Designing an antibody against Enterococcus acylphosphatase

The target is acylphosphatase from Enterococcus: MKMHLNVTGRVQGVGFRYTTYQIAIEIGLTGTVKNEDDGSVTIEAVGTKEQLDEFLEKLNKPKNSFARVDHIQQYEDPSITDFKQFKVVY

The starting antibody Fv, with its heavy and light chains each numbered sequentially, is: VH: EVQLVESGGGLVQPGGSLRLSCAASGFTISSYPMTWVRQAPGKGLEWVSVIFIDGGTSYADSVKGRFTISRHNSKNTLFLQMNSLRAEDTAVYYCARMEDPMGMDVWGQGTTVTVSS VL: DIQMTQSPSSLSASVGDRVTITCRASQSVYNFLNWYQQKPGKAPKLLIFAASNLQTGAPSRFSGSGSGTDFTLTISSLQPEDFATYYCQQPSKNDKITFGQGTKLEIK

Backbone model:
């Protein structure tokens, strides 16, 4: 299953990409996480439905109190390439 | 080439006001959380305030209600307005940039504030 | 509120020694813990971020470990330029940024 996520809120400069990377590694997802110029964070994630459901649950509850997730726009995107690992894109 | 330079420190009486400036070069301050950290003579580091990319702010309890952090994006400059100054506010004040994942990776050289009668 | 307690407050060591400095948080900070080095008259310098990641440009003899409440900074072989004060810092718990009280490392 290949998912495109766009996360809005206070998510840049508060460790969110690093936290996203850690969650993805713990679950076993592949993909990318990237800061966008509009202040949002875009994630492309590949895994099972169960893995992606767990990922979304953990993303919505950031452990860093300065980070705040306001909204996660999500959709399945079959055009997402297969990844060998999960990377932070700069 | 990334640099922060503080200014505006000086001698001020208790109850007085002072405005610190922090000029940034080599990066855009609105793209990073920016912080103030102070150090009293012979003491450790104490966080003062942060302004996040979205413009939200947070303050240490010891300065809440007296200090205001702000930025002027077109001037690429961070400010700390300090009101109702007390002797315990005497310190070197540093500005710093926060970089993901939340390290203070660039610091200025500091500006000294002395609050004394 | 969260307290960050470093141990020891000061220590003396010789060039070549293995040095260990600890930091304890009064509440879990997960892995959100940074280490800074400060030399007299200078601004602090980031060494370690997120408990165990070496900052670009920091010497490889520095390492960090731990999670939750107990963290360690290690210098594998002390060099003359490592005599400084070291601070741990949590960057976000309870809407606060908190430093430890510092550990002064002196030459023996």

Every structure and binding effect described here is a computational prediction, not a measurement.

What happens with light Asp95→Asn, in CDR-L3?

Result: The mutant is predicted to bind more tightly and becomes the incumbent, the design on which further substitutions are made. Asparagine keeps aspartate's backbone and side-chain hydrogen bonds to target Ser65 and adds packing against target Phe66. Light Ser92 gains a backbone-to-backbone bond with target Ser65, while heavy Asp54 loses its salt bridge to target Arg68. A neutral amide may sit more comfortably than a charge beside this loop's aromatic ring.

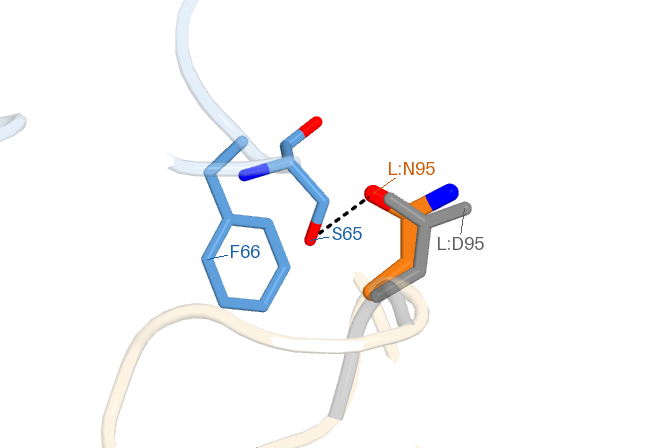
Light Asp95→Asn beside target Ser65 and Phe66, with the old side chain gray, the new one orange and target residues blue. Only one of the repeated predictions is pictured each time, with dashes for its possible hydrogen bonds; the description keeps to bonds found in a majority of the models.

How does light Pro91→Met fare in the same CDR?

Result: It is expected to hurt, so proline stays. Proline only grazes target Asn64 and Phe66, whereas methionine packs against Phe66. However, light Ser92 loses its packing with target Asn64, and light Asn95 its side-chain bond to target Ser65. Fitting in the long side chain may disturb its neighbours.

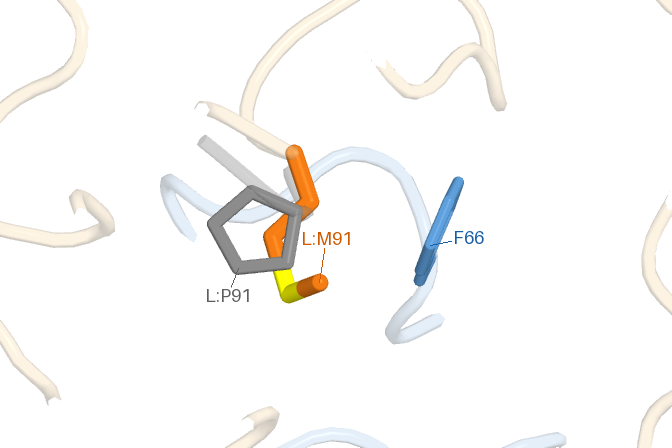
Light Pro91→Met next to target Phe66.

What does heavy Phe52→Tyr do in CDR-H2?

Result: This substitution is predicted to be severely damaging and is dropped. Phenylalanine lies against target Arg10, Val14 and Phe66, while the tyrosine mutant cannot be placed reliably on the target. One possible reason is that this largely nonpolar spot has no room for an added hydroxyl.

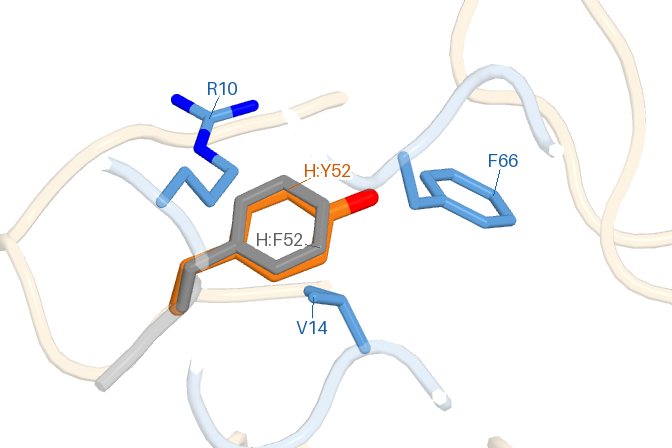
Heavy Phe52→Tyr among target Arg10, Val14 and Phe66.

What about a longer acid in CDR-H2, with heavy Asp54→Glu?

Result: Weaker binding is predicted, and the incumbent stands. Glutamate preserves the packing and salt bridge with target Arg10 and also pairs with target Arg68. Elsewhere, light Phe32 and Ser92 lose contacts along the target's Lys63 to Ser65 stretch, which may outweigh the added salt bridge.

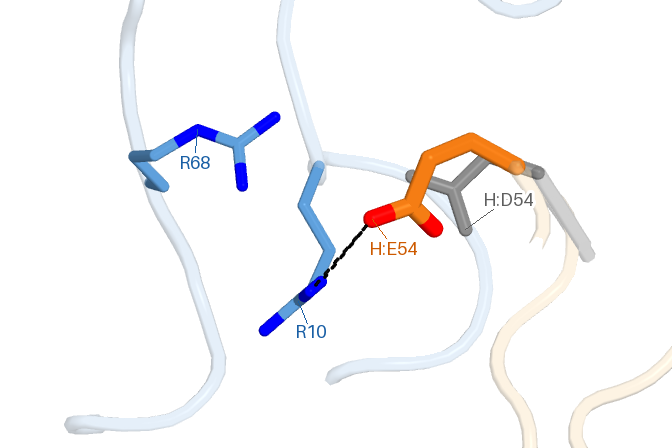
Heavy Asp54→Glu with target Arg10 and Arg68.

How do heavy Ile53→Leu, in CDR-H2, and light Asn95→Thr work together?

Result: The pair is predicted to be tolerated, with no real gain, and is not adopted. Leucine only brushes target Gln12, where isoleucine packs. Threonine keeps the backbone bond to target Ser65 and the contact with target Phe66, but replaces the side-chain hydrogen bond with packing. Small gains and losses may cancel.

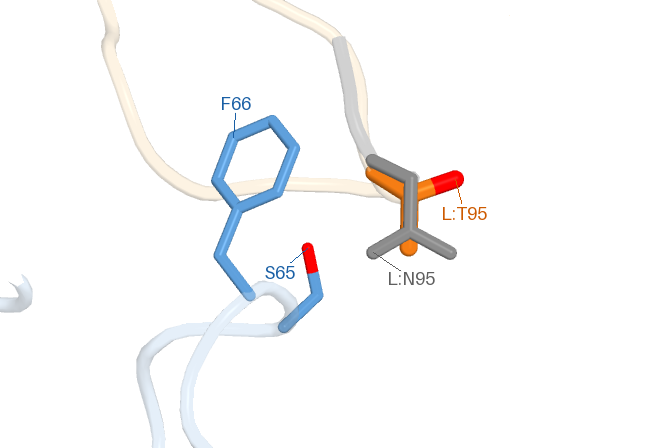
Light Asn95→Thr beside target Ser65 and Phe66.

What if heavy Ile53→Leu comes with heavy Phe52→Trp instead?

Result: This combination is predicted to destabilize the complex greatly and is discarded. Tryptophan still meets target Arg10, Val14 and Phe66, and leucine meets target Gln12, so the contacts do not explain the drop. Since leucine is tolerated in the previous mutant, suspicion falls on the larger ring, although it is not tested alone.

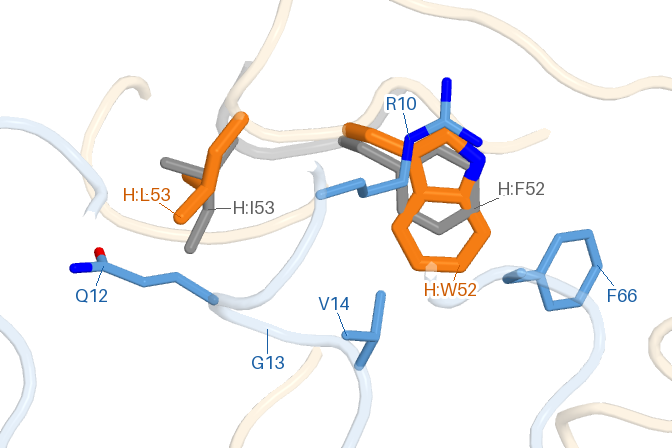
Heavy Phe52→Trp and Ile53→Leu with target Arg10, Gln12, Val14 and Phe66.

What comes of light Pro91→Val together with light Ser92→Gly?

Result: The pair is expected to help, and both join light Asn95 in the incumbent. Valine rests against target Phe66, which proline hardly reaches. Glycine gives up serine's packing with target Asn64 but retains the backbone bonds to target Ser65. Meanwhile, the hydrogen bond to target Tyr18 passes from light Asn31 to light Asn53. A compact hydrophobic residue beside a flexible glycine may fit the target loop better, but neither can be credited separately.

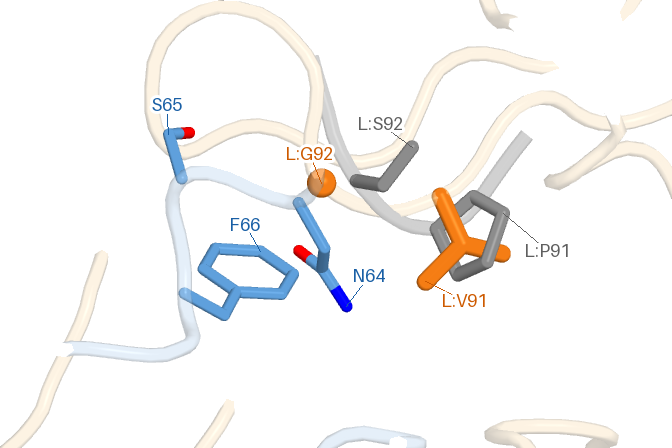
Light Pro91→Val and Ser92→Gly facing target Asn64, Ser65 and Phe66.

How does the interface respond to light Phe32→His, in CDR-L1, plus light Val91→Asn?

Result: The mutant is predicted to bind far more weakly and is set aside. Histidine keeps phenylalanine's contacts with target Lys63 and Asn64, but asparagine only skims target Phe66, where valine packs. Both substitutions add polarity, so poorer hydrophobic cover of this loop is a plausible cause.

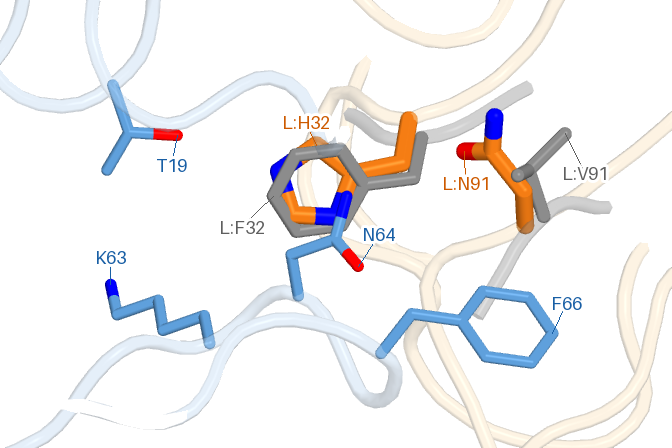
Light Phe32→His and Val91→Asn near target Thr19, Lys63, Asn64 and Phe66.

What is the effect of heavy Pro101→Tyr in CDR-H3?

Result: Predicted binding is essentially unchanged, so proline remains. Both residues lie against target Tyr18, on a helix, and tyrosine adds a hydrogen bond to target Tyr90. Neighbouring heavy Asp100 alters its bond to target Gly15 and loses packing with target Gly13. The new bond may merely offset that rearrangement.

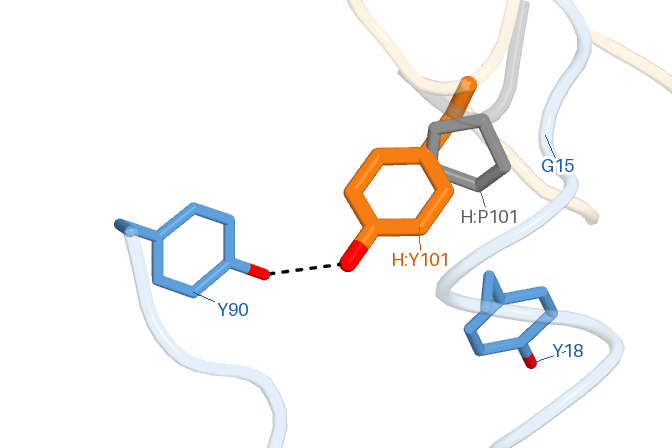
Heavy Pro101→Tyr with target Gly15, Tyr18 and Tyr90.

And heavy Asp54→Asn combined with heavy Pro101→Trp?

Result: Together they are expected to hurt badly, and neither is kept. Asparagine still touches target Arg10 but cannot form the salt bridge. Tryptophan spreads from target Tyr18 onto Arg17, while heavy Asp100 shifts its hydrogen bond from target Gly15 to Gly13 and light Asn53 releases target Tyr18. The lost charge, the added bulk or both could be responsible.

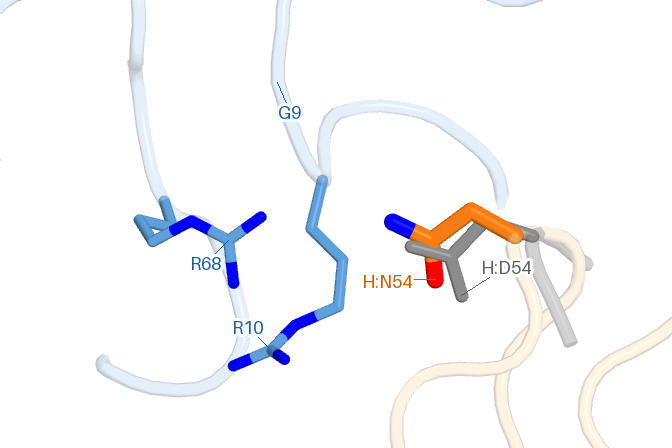
Heavy Asp54→Asn near target Gly9, Arg10 and Arg68.

What happens when heavy Phe52→Tyr is paired with heavy Met102→Tyr, in CDR-H3?

Result: The prediction is a much less stable complex, leaving the incumbent in place. The original side chains both press against target Val14 and Phe66. No dependable binding geometry emerges for the mutant, but larger, hydroxyl-bearing residues could crowd this hydrophobic cluster. Heavy Tyr52 is already predicted to be damaging alone, so the role of heavy Tyr102 is unclear.

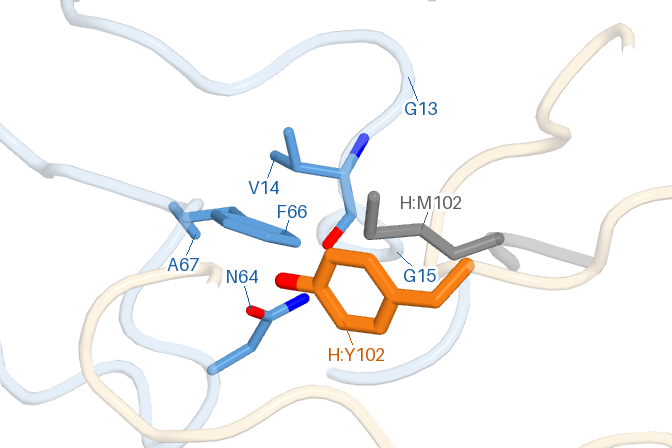
Heavy Met102→Tyr, overlaid on the incumbent's pose, near target Gly13, Val14, Gly15 and Phe66.

How about heavy Ser58→Leu, in CDR-H2, with light Asn95→Phe?

Result: These substitutions are predicted to be highly damaging and go no further. In the incumbent, serine lightly brushes target Phe66, while asparagine packs against it and bonds through its backbone to target Ser65. The mutant's placement is too uncertain to read contacts from. Enlarging both residues may overfill the space around the target's ring.

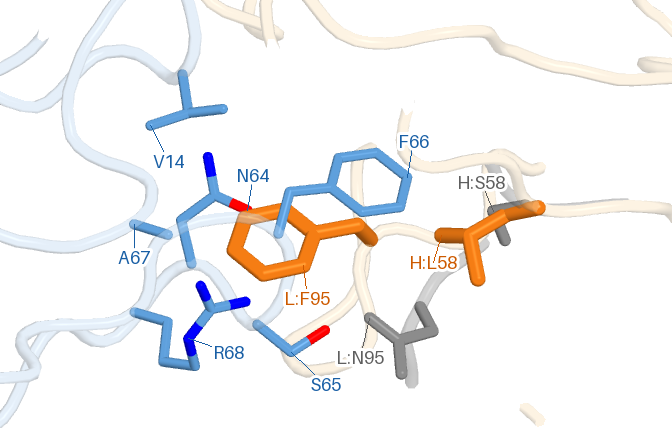
Light Asn95→Phe and heavy Ser58→Leu, overlaid on the incumbent's pose, near target Val14, Ser65, Phe66 and Arg68.

What does heavy Phe52→Tyr do alongside heavy Gly56→Asp, also in CDR-H2?

Result: Far weaker binding is predicted, and the pair is rejected. Glycine makes only glancing contact with target Arg10. An acid there could in principle pair with the arginine, but the mutant yields no trustworthy pose. Whatever aspartate contributes, it does not rescue a design carrying heavy Tyr52.

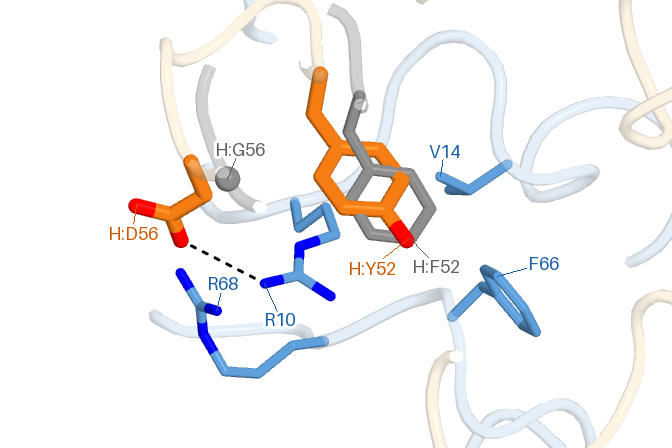
Heavy Phe52→Tyr and Gly56→Asp with target Arg10, Val14, Phe66 and Arg68.

What follows from heavy Pro101→Leu with light Asn31→Asp, in CDR-L1?

Result: The pair is predicted to stabilize the complex, and both enter the incumbent. Leucine takes over proline's packing against target Tyr18. Aspartate keeps asparagine's hydrogen bond to target Gln22 and also packs against and bonds to target Tyr18, replacing light Asn53 as its partner. Light Asn95 regains its side-chain bond to target Ser65. A carboxylate is a good acceptor for a tyrosine hydroxyl, which may explain the gain, though leucine's share cannot be separated out.

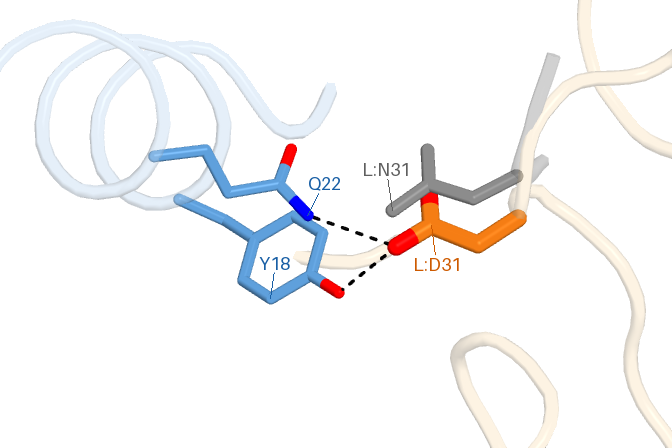
Light Asn31→Asp beside target Tyr18 and Gln22.

Where do heavy Leu101→Tyr and light Gly92→Ser lead?

Result: They are expected to hurt, so the incumbent is retained. Tyrosine meets target Tyr18 as leucine does. Serine preserves the backbone bonds to target Ser65 and adds a bond to the backbone of target Lys63. However, light Val91 comes off target Phe66, and light Asn95 exchanges its side-chain bond for packing. That rearrangement may cost more than it returns, although either substitution could contribute.

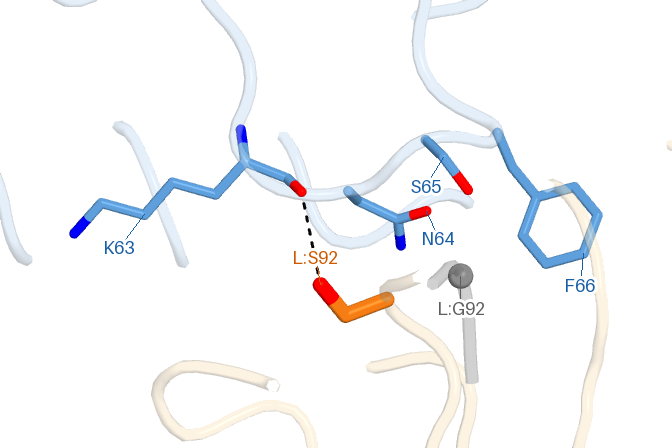
Light Gly92→Ser along target Lys63, Asn64, Ser65 and Phe66.

What is the outcome of heavy Asp54→Asn with heavy Asp100→Ser?

Result: This mutant is predicted to bind much more weakly and is not kept. In the incumbent, heavy Asp54 forms salt bridges with target Arg10 and Arg68, while heavy Asp100 pairs with target Arg17 and shares a backbone bond with target Gly15. The mutant has no reliable modelled arrangement. Losing the charge pairing is a likely cause, with each acid's share unknown.

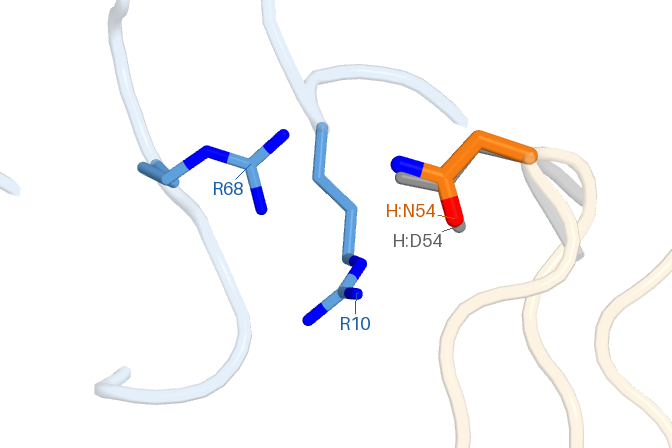
Heavy Asp54→Asn, overlaid on the incumbent's pose, beside target Arg10 and Arg68.

The best design overall carries heavy Pro101→Leu and light Asn31→Asp, Pro91→Val, Ser92→Gly and Asp95→Asn. It is predicted to bind far more tightly than the starting antibody, with a confidently modelled interface.

Its sequence is: VH: EVQLVESGGGLVQPGGSLRLSCAASGFTISSYPMTWVRQAPGKGLEWVSVIFIDGGTSYADSVKGRFTISRHNSKNTLFLQMNSLRAEDTAVYYCARMEDLMGMDVWGQGTTVTVSS VL: DIQMTQSPSSLSASVGDRVTITCRASQSVYDFLNWYQQKPGKAPKLLIFAASNLQTGAPSRFSGSGSGTDFTLTISSLQPEDFATYYCQQVGKNNKITFGQGTKLEIK

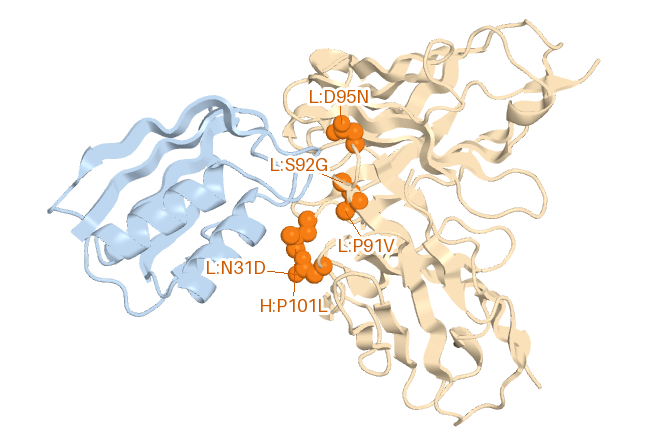
The whole final complex, with the target pale blue, the antibody pale orange and side chains that differ from the start as orange spheres.

So what does this target want from a binder? The predictions favor a closely fitted hydrophobic cluster around target Val14 and Phe66. Heavy Phe52 and Met102 touch both, and light Val91 and Ile97 add cover for target Phe66. Phenylalanine at heavy 52 is the clearest preference, since every mutant with tyrosine or tryptophan there fares far worse.

Around that cluster, the predictions favor acids facing the target's arginines: heavy Asp54 for Arg10 and Arg68, and heavy Asp100 for Arg17. At the helix bearing target Tyr18 and Gln22, the preferred combination is a hydrogen-bond acceptor, light Asp31, with a nonpolar partner, heavy Leu101. The target loop from Lys63 to Ser65 is best served by aromatic packing from light Tyr30 and Phe32, backbone bonds from light Gly92, and a small, neutral polar residue such as asparagine at light 95.

The predictions argue against lengthening heavy Asp54 or putting methionine at light 91. Judging from paired substitutions, they also disfavor neutralizing the heavy-chain acids, making light 32 and 91 more polar, and crowding target Phe66 with bulky side chains. An added salt bridge or hydrogen bond is not enough on its own, as several mutants gain one, lose contacts elsewhere and come out no better.